# Designing an antibody against SWC7

The target is SWR1-complex protein 7 (SWC7) from Kluyveromyces lactis.

Target sequence: MSTQNDSIALLLLQITLYHQQELAHADSSLSLDELLVEPIVDNTVVEKFTSHSMVQIYAPELAPLNIRSIKGLISDLFTNTNIQEPKNLITLANHYYSERLNYLQEEKIPELIQQMKDEYRKLAE

Starting antibody Fv, with its heavy chain (HC) and light chain (LC) each numbered sequentially: VH: EVQLVESGGGLVQPGGSLRLSCAASGFTFSSYSMNWVRQAPGKGLEWVSYISSSGDYIYYADSVKGRFTISRDNAKNSLSLQMNSLRDEDTAVYYCARETYTYSGWLHTYYGMDVWGQGTTVTVSS VL: DIQMTQSPSSVSASVGDRVTITCRASQGIRSWLAWYQQKPGKAPKFLIYKASSLQSGVPSRFSGSGSGTDFTLTISSLQPEDFATYYCQQANSFPYTFGGGTKVEIK

Predicted complex (target, then binder):
Amino acid sequence: MSTQNDSIALLLLQITLYHQQELAHADSSLSLDELLVEPIVDNTVVEKFTSHSMVQIYAPELAPLNIRSIKGLISDLFTNTNIQEPKNLITLANHYYSERLNYLQEEKIPELIQQMKDEYRKLAE
Amino acid sequence: EVQLVESGGGLVQPGGSLRLSCAASGFTFSSYSMNWVRQAPGKGLEWVSYISSSGDYIYYADSVKGRFTISRDNAKNSLSLQMNSLRDEDTAVYYCARETYTYSGWLHTYYGMDVWGQGTTVTVSS
Amino acid sequence: DIQMTQSPSSVSASVGDRVTITCRASQGIRSWLAWYQQKPGKAPKFLIYKASSLQSGVPSRFSGSGSGTDFTLTISSLQPEDFATYYCQQANSFPYTFGGGTKVEIK
């Protein structure tokens, strides 16, 4: 199973990253720098992701996934994402955030502007 | 104005139970992590417990683990502390305190507690 | 647990004096240190976060410095409303821990 939607990938990365911060803050023997490269994925990450409204609405096939499958999705993000920086949760999140911004700027906003022009023209008729 | 108001303090015997409440107003309660901090008579401040904004992350001081339960109801803007098996050393003024609301990029930052309630007094005495 | 050692435990000072309070962590806490002011019978008031940043509404006579293990709160010219007890707190990791407090008293 693959997180091909950039928004869903970003969500998983955000949930996982936040979890590492909480773990490192709660246990001084854990290094956040190490967790950013090799994150701990447990049932908290799985439940937060699979129950999230974005997953339920836009990727419902991911909602029944178990911990092994969610670990696999995270591993796939590390393996398959092509970036020049050293890979960690932050650099991966930056990548998917930039891809989302590019989509909004290059495709979605121009599309919405054209829809607004079309609707305004209809009202002026 | 931003405000936190504690209630539920009182006199209780050792081994007893008490439930503290904290009512929040003037801010988006569900966006903030919350803490309980206590102060024994004539003593300094002691952190008791933390709960994240969603309630998914909960931590306790070792001295209260297994006896105290922190909880929140974001729909009612309320924070609670259930205290069981109370001991003489639990005697203190209990404050609820709002964790600062900050992010730096993807990282949540823990800067301190910017808003405090007036405190509620718990006395554990036989 | 990170132990916070605060000194002095008390200081007697006059209005206009420069007051310096120190706080030392048992291990590195980067800059994750807060300072609070507490008056008798009142809740603590947030003064400084991230070692040196002043909370909104805090007078500029208060300043904080330090990183790692050694931190300082300075009141450049003590005012009558500054007589209080001051606490440092590390926010680097749970459990959060406070210094023992420094009581600033009228000389």
């Amino acid at each position: 199973m693959s997180t091909q939607n950039d928004s869903i990938a970003l969500l998983l990365l955000q949930i996982t990253l936040y979890h590492q911060q909480e773990l490192a803050h709660a246990d001084s023997s854990l290094s956040l720098d190490e967790l950013l490269v090799e994150p701990i994925v447990d049932n908290t990450v799985v439940e937060k992701f699979t129950s999230h409204s974005m997953v339920q609405i836009y990727a419902p096939e991911l909602a029944p996934l178990n911990i092994r499958s969610i670990k696999g999705l995270i591993s796939d993000l590390f393996t398959n994402t092509n970036i020049q920086e050293p890979k960690n949760l932050i650099t991966l999140a930056n990548h998917y955030y930039s891809e989302r911004l590019n989509y909004l700027q290059e495709e979605k906003i121009p599309e919405l502007i054209q829809q607004m022009k079309d609707e305004y023209r209809k009202l002026a008729e | 104005e931003v405000q936190l108001v504690e209630s539920g303090g009182g006199l209780v015997q050792p081994g007893g139970s008490l439930r503290l409440s904290c009512a929040a107003s003037g801010f988006t309660f569900s966006s903030y992590s919350m803490n309980w901090v206590r102060q024994a008579p004539g003593k300094g401040l002691e952190w008791v417990s933390y709960i994240s904004s969603s309630g998914d992350y909960i931590y306790y001081a070792d001295s209260v683990k297994g006896r105290f339960t922190i909880s929140r109801d974001n729909a009612k803007n309320s924070l609670s502390l259930q205290m069981n098996s109370l001991r003489d050393e639990d005697t203190a003024v209990y404050y609820c305190a709002r964790e600062t609301y900050t992010y730096s990029g993807w990282l949540h930052t823990y800067y301190g507690m910017d808003v405090w309630g007036q405190g509620t007094t718990v006395t554990v005495s036989s | 647990d990170i132990q916070m050692t605060q000194s002095p435990s008390s200081v007697s000072a006059s209005v206009g004096d420069r007051v310096t309070i120190t706080c030392r962590a048992s291990q590195g806490i980067r800059s994750w240190l807060a300072w609070y002011q507490q008056k008798p019978g009142k809740a603590p008031k947030f003064l400084i976060y991230k070692a040196s940043s002043l909370q909104s509404g805090v007078p500029s006579r208060f300043s904080g410095s330090g990183s790692g293990t050694d931190f300082t709160l300075t009141i450049s010219s003590l005012q009558p409303e500054d007589f209080a007890t001051y606490y440092c707190q590390q926010a680097n990791s749970f459990p959060y821990t406070f210094g023992g407090g420094t009581k600033v008293e009228i000389k």

All structures and binding outcomes here are computed predictions, not measurements.

## The loops around target E22 and H25

Is binding preserved with the replacements HC T102S, HC Y103V, LC S93R and LC F94Y?

Preserved and improved, the prediction says, and this becomes the running best. LC Y94 keeps the phenylalanine's contacts with target H25 and A26, and its hydroxyl adds a hydrogen bond to target E22. LC S93 only grazes the target, whereas the longer arginine reaches target S28 and hydrogen bonds to the backbone of A24. Neither new HC residue makes steady contact, so the LC pair is the likelier cause.

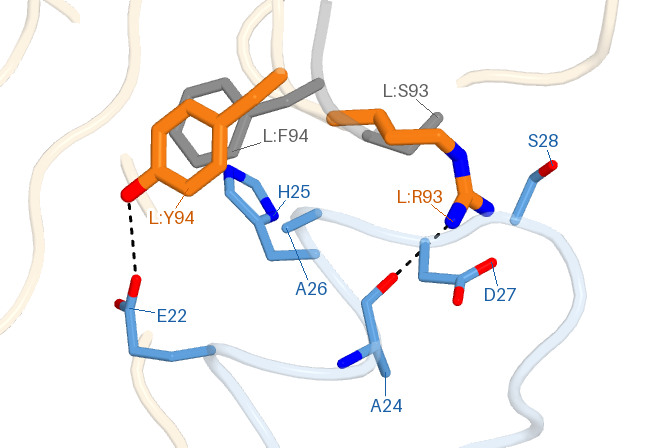
LC F94Y and LC S93R near target E22 and A24 to S28, with old side chains gray, new ones orange and target residues blue. Throughout, dashed lines are the polar contacts of just the one model drawn; the description keeps to bonds found in a majority of the models.

HC S52Y, HC Y110N and LC Y94N: good idea or bad idea for binding?

Bad idea; predicted binding drops sharply, and the running best stands. The complex cannot be modelled reliably, so the new contacts are unknown. Two tyrosines that engage target E22 and H25 are gone, and a bulky ring may not fit where HC S52 brushes target Y18.

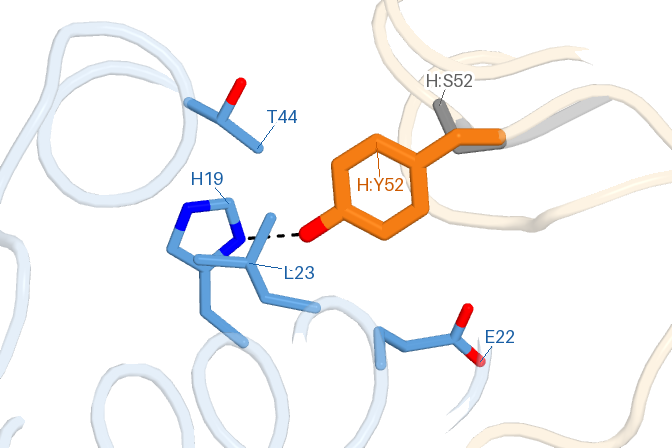
HC S52Y near target H19, E22, L23 and T44, with the old binder overlaid on the new pose.

Is the variant with HC Y101T, HC S104Y and HC Y110W a weaker or stronger partner?

Much weaker, it appears from the prediction, so it is set aside. HC W110 trades the tyrosine's hydrogen bond to target E22 for one to H25, and HC position 101 still makes no steady contact. HC Y104 newly meets target Y97, while HC W106 loses target L10 and L17. That disturbed hydrophobic packing could be the cost, but no replacement is isolated.

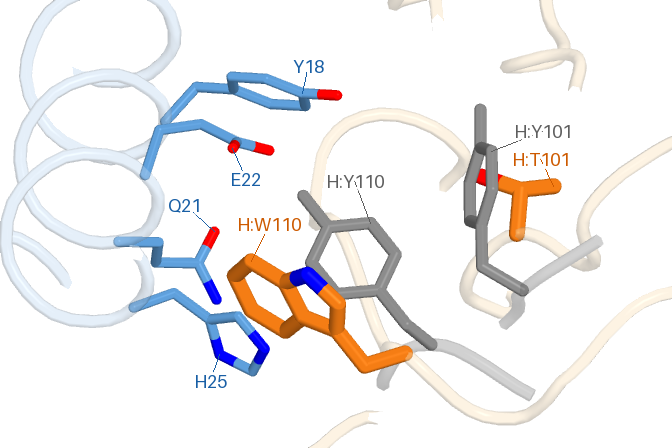
HC Y110W and HC Y101T, with target Y18, Q21, E22 and H25.

Does pairing HC S54D with HC Y110W hurt binding?

No, it is predicted to help, and both are carried forward. HC S54 hardly reaches target K48, but the negatively charged aspartate forms a salt bridge with it. HC W110 spreads across target Y18, Q21, E22 and H25. The old tyrosine's hydrogen bond to target E22 is lost, and HC Y50 gains one. This round alone cannot divide the credit.

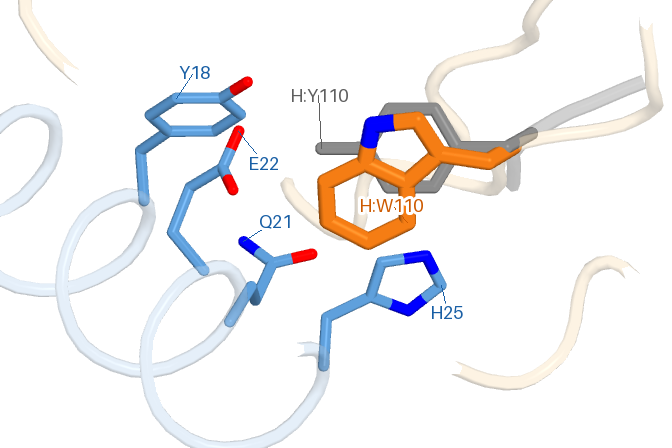
HC Y110W beside target Y18, Q21, E22 and H25.

What effect do HC H108Q and HC W110Y have on affinity?

Computed affinity decreases, and neither is kept. Like the histidine, HC Q108 rests against target Y18 and makes a backbone hydrogen bond to Q21. HC Y110 holds none of the tryptophan's contacts here, and LC N92 and LC Y96 lose their hydrogen bonds to target H25, although LC A91 gains one.

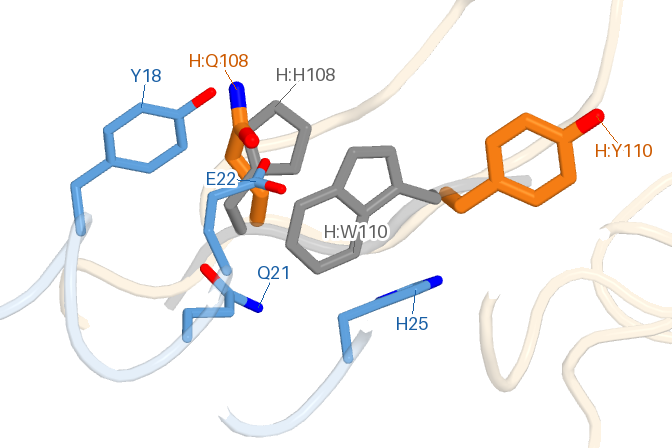
HC H108Q and HC W110Y, with target Y18, Q21, E22 and H25.

Is binding preserved with HC W110Y alone?

Yes, predicted binding is essentially preserved, and the running best keeps its tryptophan. Tyrosine covers less surface but touches target H25 and recovers the hydrogen bond to E22. Since either ring serves, HC S54D probably supplied the earlier gain, and HC H108Q probably caused the previous round's loss.

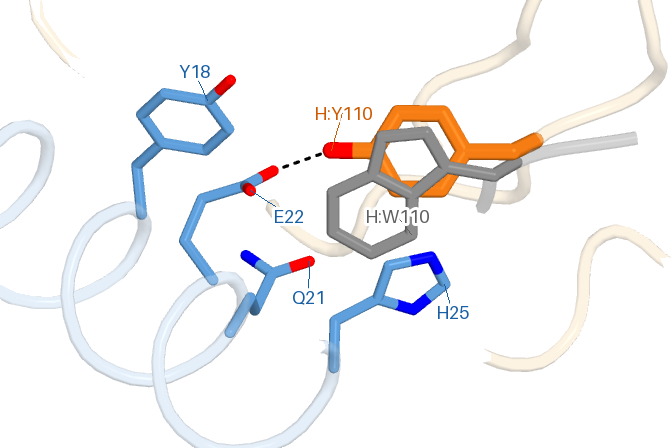
HC W110Y beside target Y18, Q21, E22 and H25.

Are HC W110H, LC N92L and LC Y96S a good or bad idea?

A bad one; modelled binding drops, and they are discarded. All three original residues engage target H25. Afterward, HC H110 and LC L92 only skim it, and the short LC S96 loses both the tyrosine's packing and its hydrogen bond. Opening the enclosure around target H25 is a plausible cause.

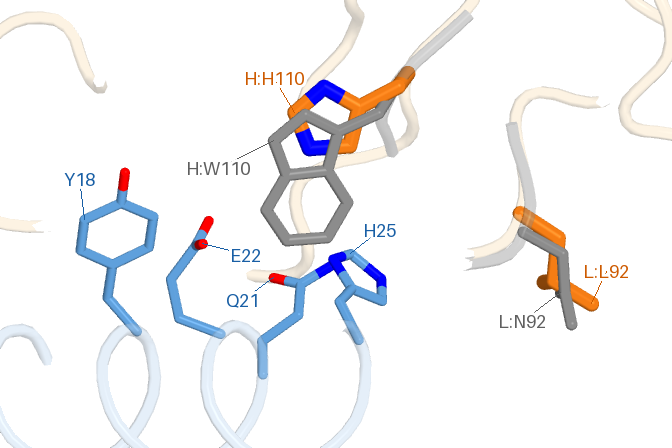
HC W110H and LC N92L, with target Y18, Q21, E22 and H25.

## In and around the loops facing target Y18 and K48

Do HC S33N, HC D56N and HC S104T make a weaker or stronger partner?

Slightly stronger, by prediction, and this becomes the running best. HC N33 hydrogen bonds to target Y18, where serine had no steady contact. Neutral HC N56 still lies against target K48 but gives up the salt bridge, and HC position 104 stays clear of the target. The new bond may offset the lost charge pair.

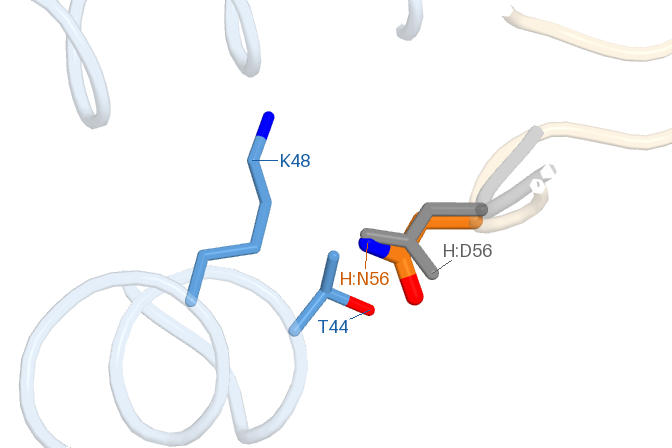
HC D56N beside target T44 and K48.

Does HC E99D hurt binding?

Yes, it hurts predicted binding, so glutamate stays. Neither residue makes steady target contact, yet LC Y94 loses its hydrogen bond to target E22 and LC Y96 lets go of target H25, while HC Y59 and HC W106 gain contacts. The longer glutamate may support the arrangement of the loops from within the antibody.

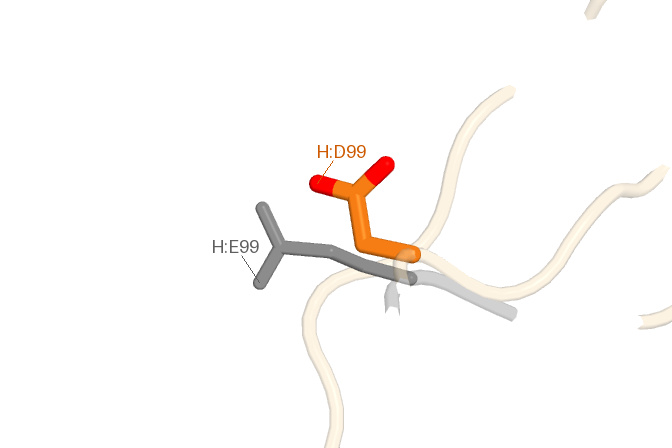
HC E99D, with no target residue near enough to be drawn.

How do HC G55S and HC H108Q affect affinity?

Expected affinity decreases, and the running best is unchanged. HC position 55 makes no steady contact either way, and HC Q108 retains the histidine's contacts with target Y18 and Q21, so the contacts explain little. Glutamine again accompanies a loss, suggesting that the histidine ring matters, though losing a flexible glycine could contribute.

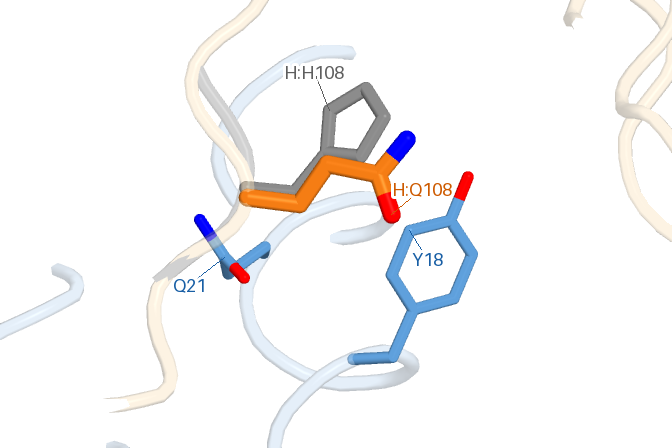
HC H108Q beside target Y18 and Q21.

Is binding preserved in the variant with HC S52Y and LC R93T?

No, predicted binding is greatly reduced, and both are dropped. No dependable model of the complex emerges. Threonine lacks the reach that brings LC R93 to target A24, H25 and S28. However, both variants carrying HC S52Y end this way, which suggests too little room for a ring near target Y18 and E22.

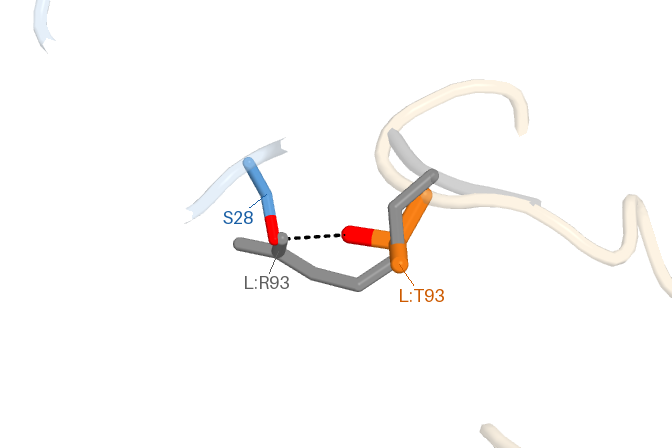
LC R93T near target S28, with the old binder overlaid on the new pose.

HC N56D with HC T109E: good idea or bad?

Good idea; computed affinity rises slightly, and both join the running best. HC D56 keeps its packing against target K48 and restores the salt bridge. HC position 109 has no steady contact before or after, so the recovered charge pair is the simpler explanation, though it is not tested alone.

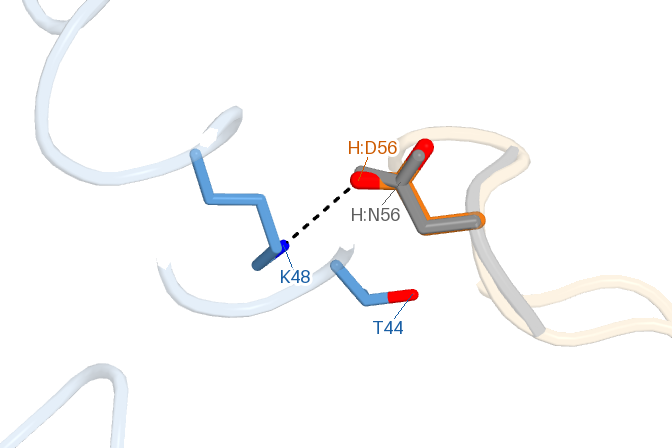
HC N56D beside target T44 and K48.

## The edge at target H25 and A26

Is the variant with HC Y59K, HC H108M and LC Y94H a weaker or stronger partner?

Weaker, the prediction suggests, and it is not kept. HC K59 still touches target A26, and HC M108 keeps the histidine's contacts with target Y18 and Q21. LC H94 holds target H25 but loses A26 and the hydrogen bond to E22, while HC L107 slips off target L17 and Q21. Any of the replacements could contribute.

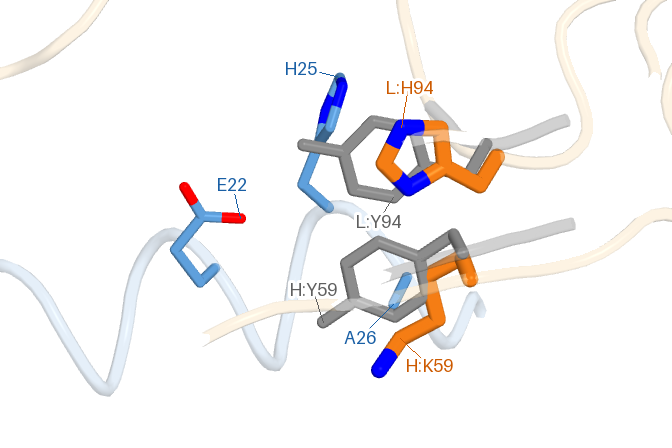
LC Y94H and HC Y59K, with target E22, H25 and A26.

Does LC N92Y hurt binding?

No, modelled binding is essentially unchanged, and the running best keeps asparagine. Both residues hydrogen bond to target H25 through their own backbone, which probably explains why the larger side chain is tolerated.

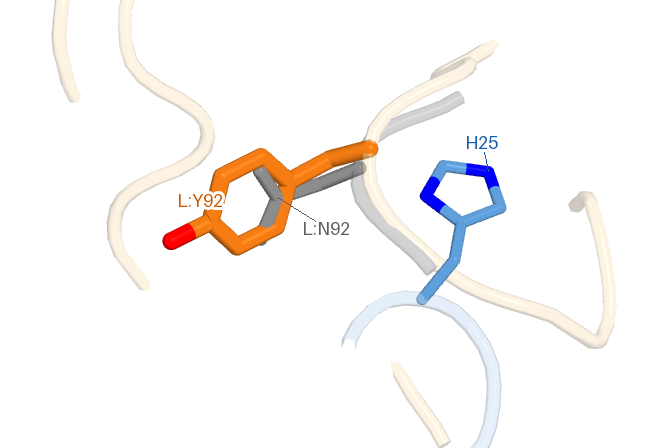
LC N92Y beside target H25.

## The interface as a whole

The best design overall carries HC S33N, S54D, T102S, Y103V, S104T, T109E and Y110W, together with LC S93R and F94Y. It is predicted to bind far better than the start, with a confidently modelled interface.

Its sequence: VH: EVQLVESGGGLVQPGGSLRLSCAASGFTFSSYNMNWVRQAPGKGLEWVSYISSDGDYIYYADSVKGRFTISRDNAKNSLSLQMNSLRDEDTAVYYCARETYSVTGWLHEWYGMDVWGQGTTVTVSS VL: DIQMTQSPSSVSASVGDRVTITCRASQGIRSWLAWYQQKPGKAPKFLIYKASSLQSGVPSRFSGSGSGTDFTLTISSLQPEDFATYYCQQANRYPYTFGGGTKVEIK

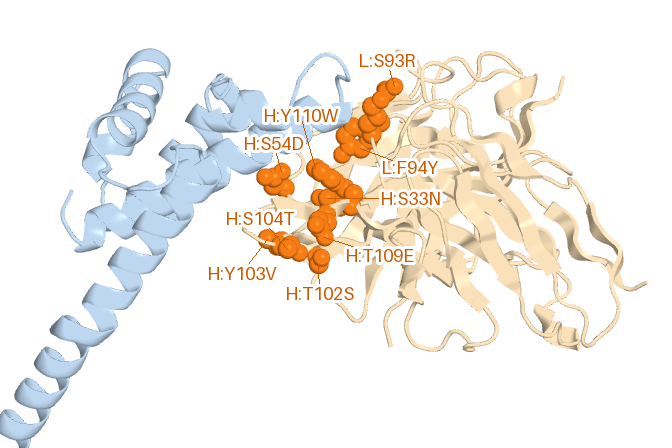
The whole final complex, with the target pale blue, the binder pale orange and side chains that differ from the start as orange spheres.

The predictions favor aromatic side chains around target E22 and H25: tyrosines at LC 94 and LC 96, which both pack and hydrogen bond, and tryptophan or tyrosine at HC 110. Arginine at LC 93 extends this patch to target S28, while LC 92 contributes through its backbone. Opposite target K48, they favor aspartate at HC 54 and, less clearly, at HC 56.

HC W106 and HC L107 cover a largely hydrophobic patch that includes target L10, L17, I90 and Y97, and HC Y57 lies across target Y18, H19, E22 and T44. These three binder residues appear to carry much of the interface, though no round tests alternatives.

The predictions also favor keeping histidine at HC 108 and glutamate at HC 99, even though the latter makes no steady target contact. With less certainty, because the replacements come in groups, they argue against bulky rings at HC 52 or HC 104 and against shrinking the aromatic residues that surround target H25.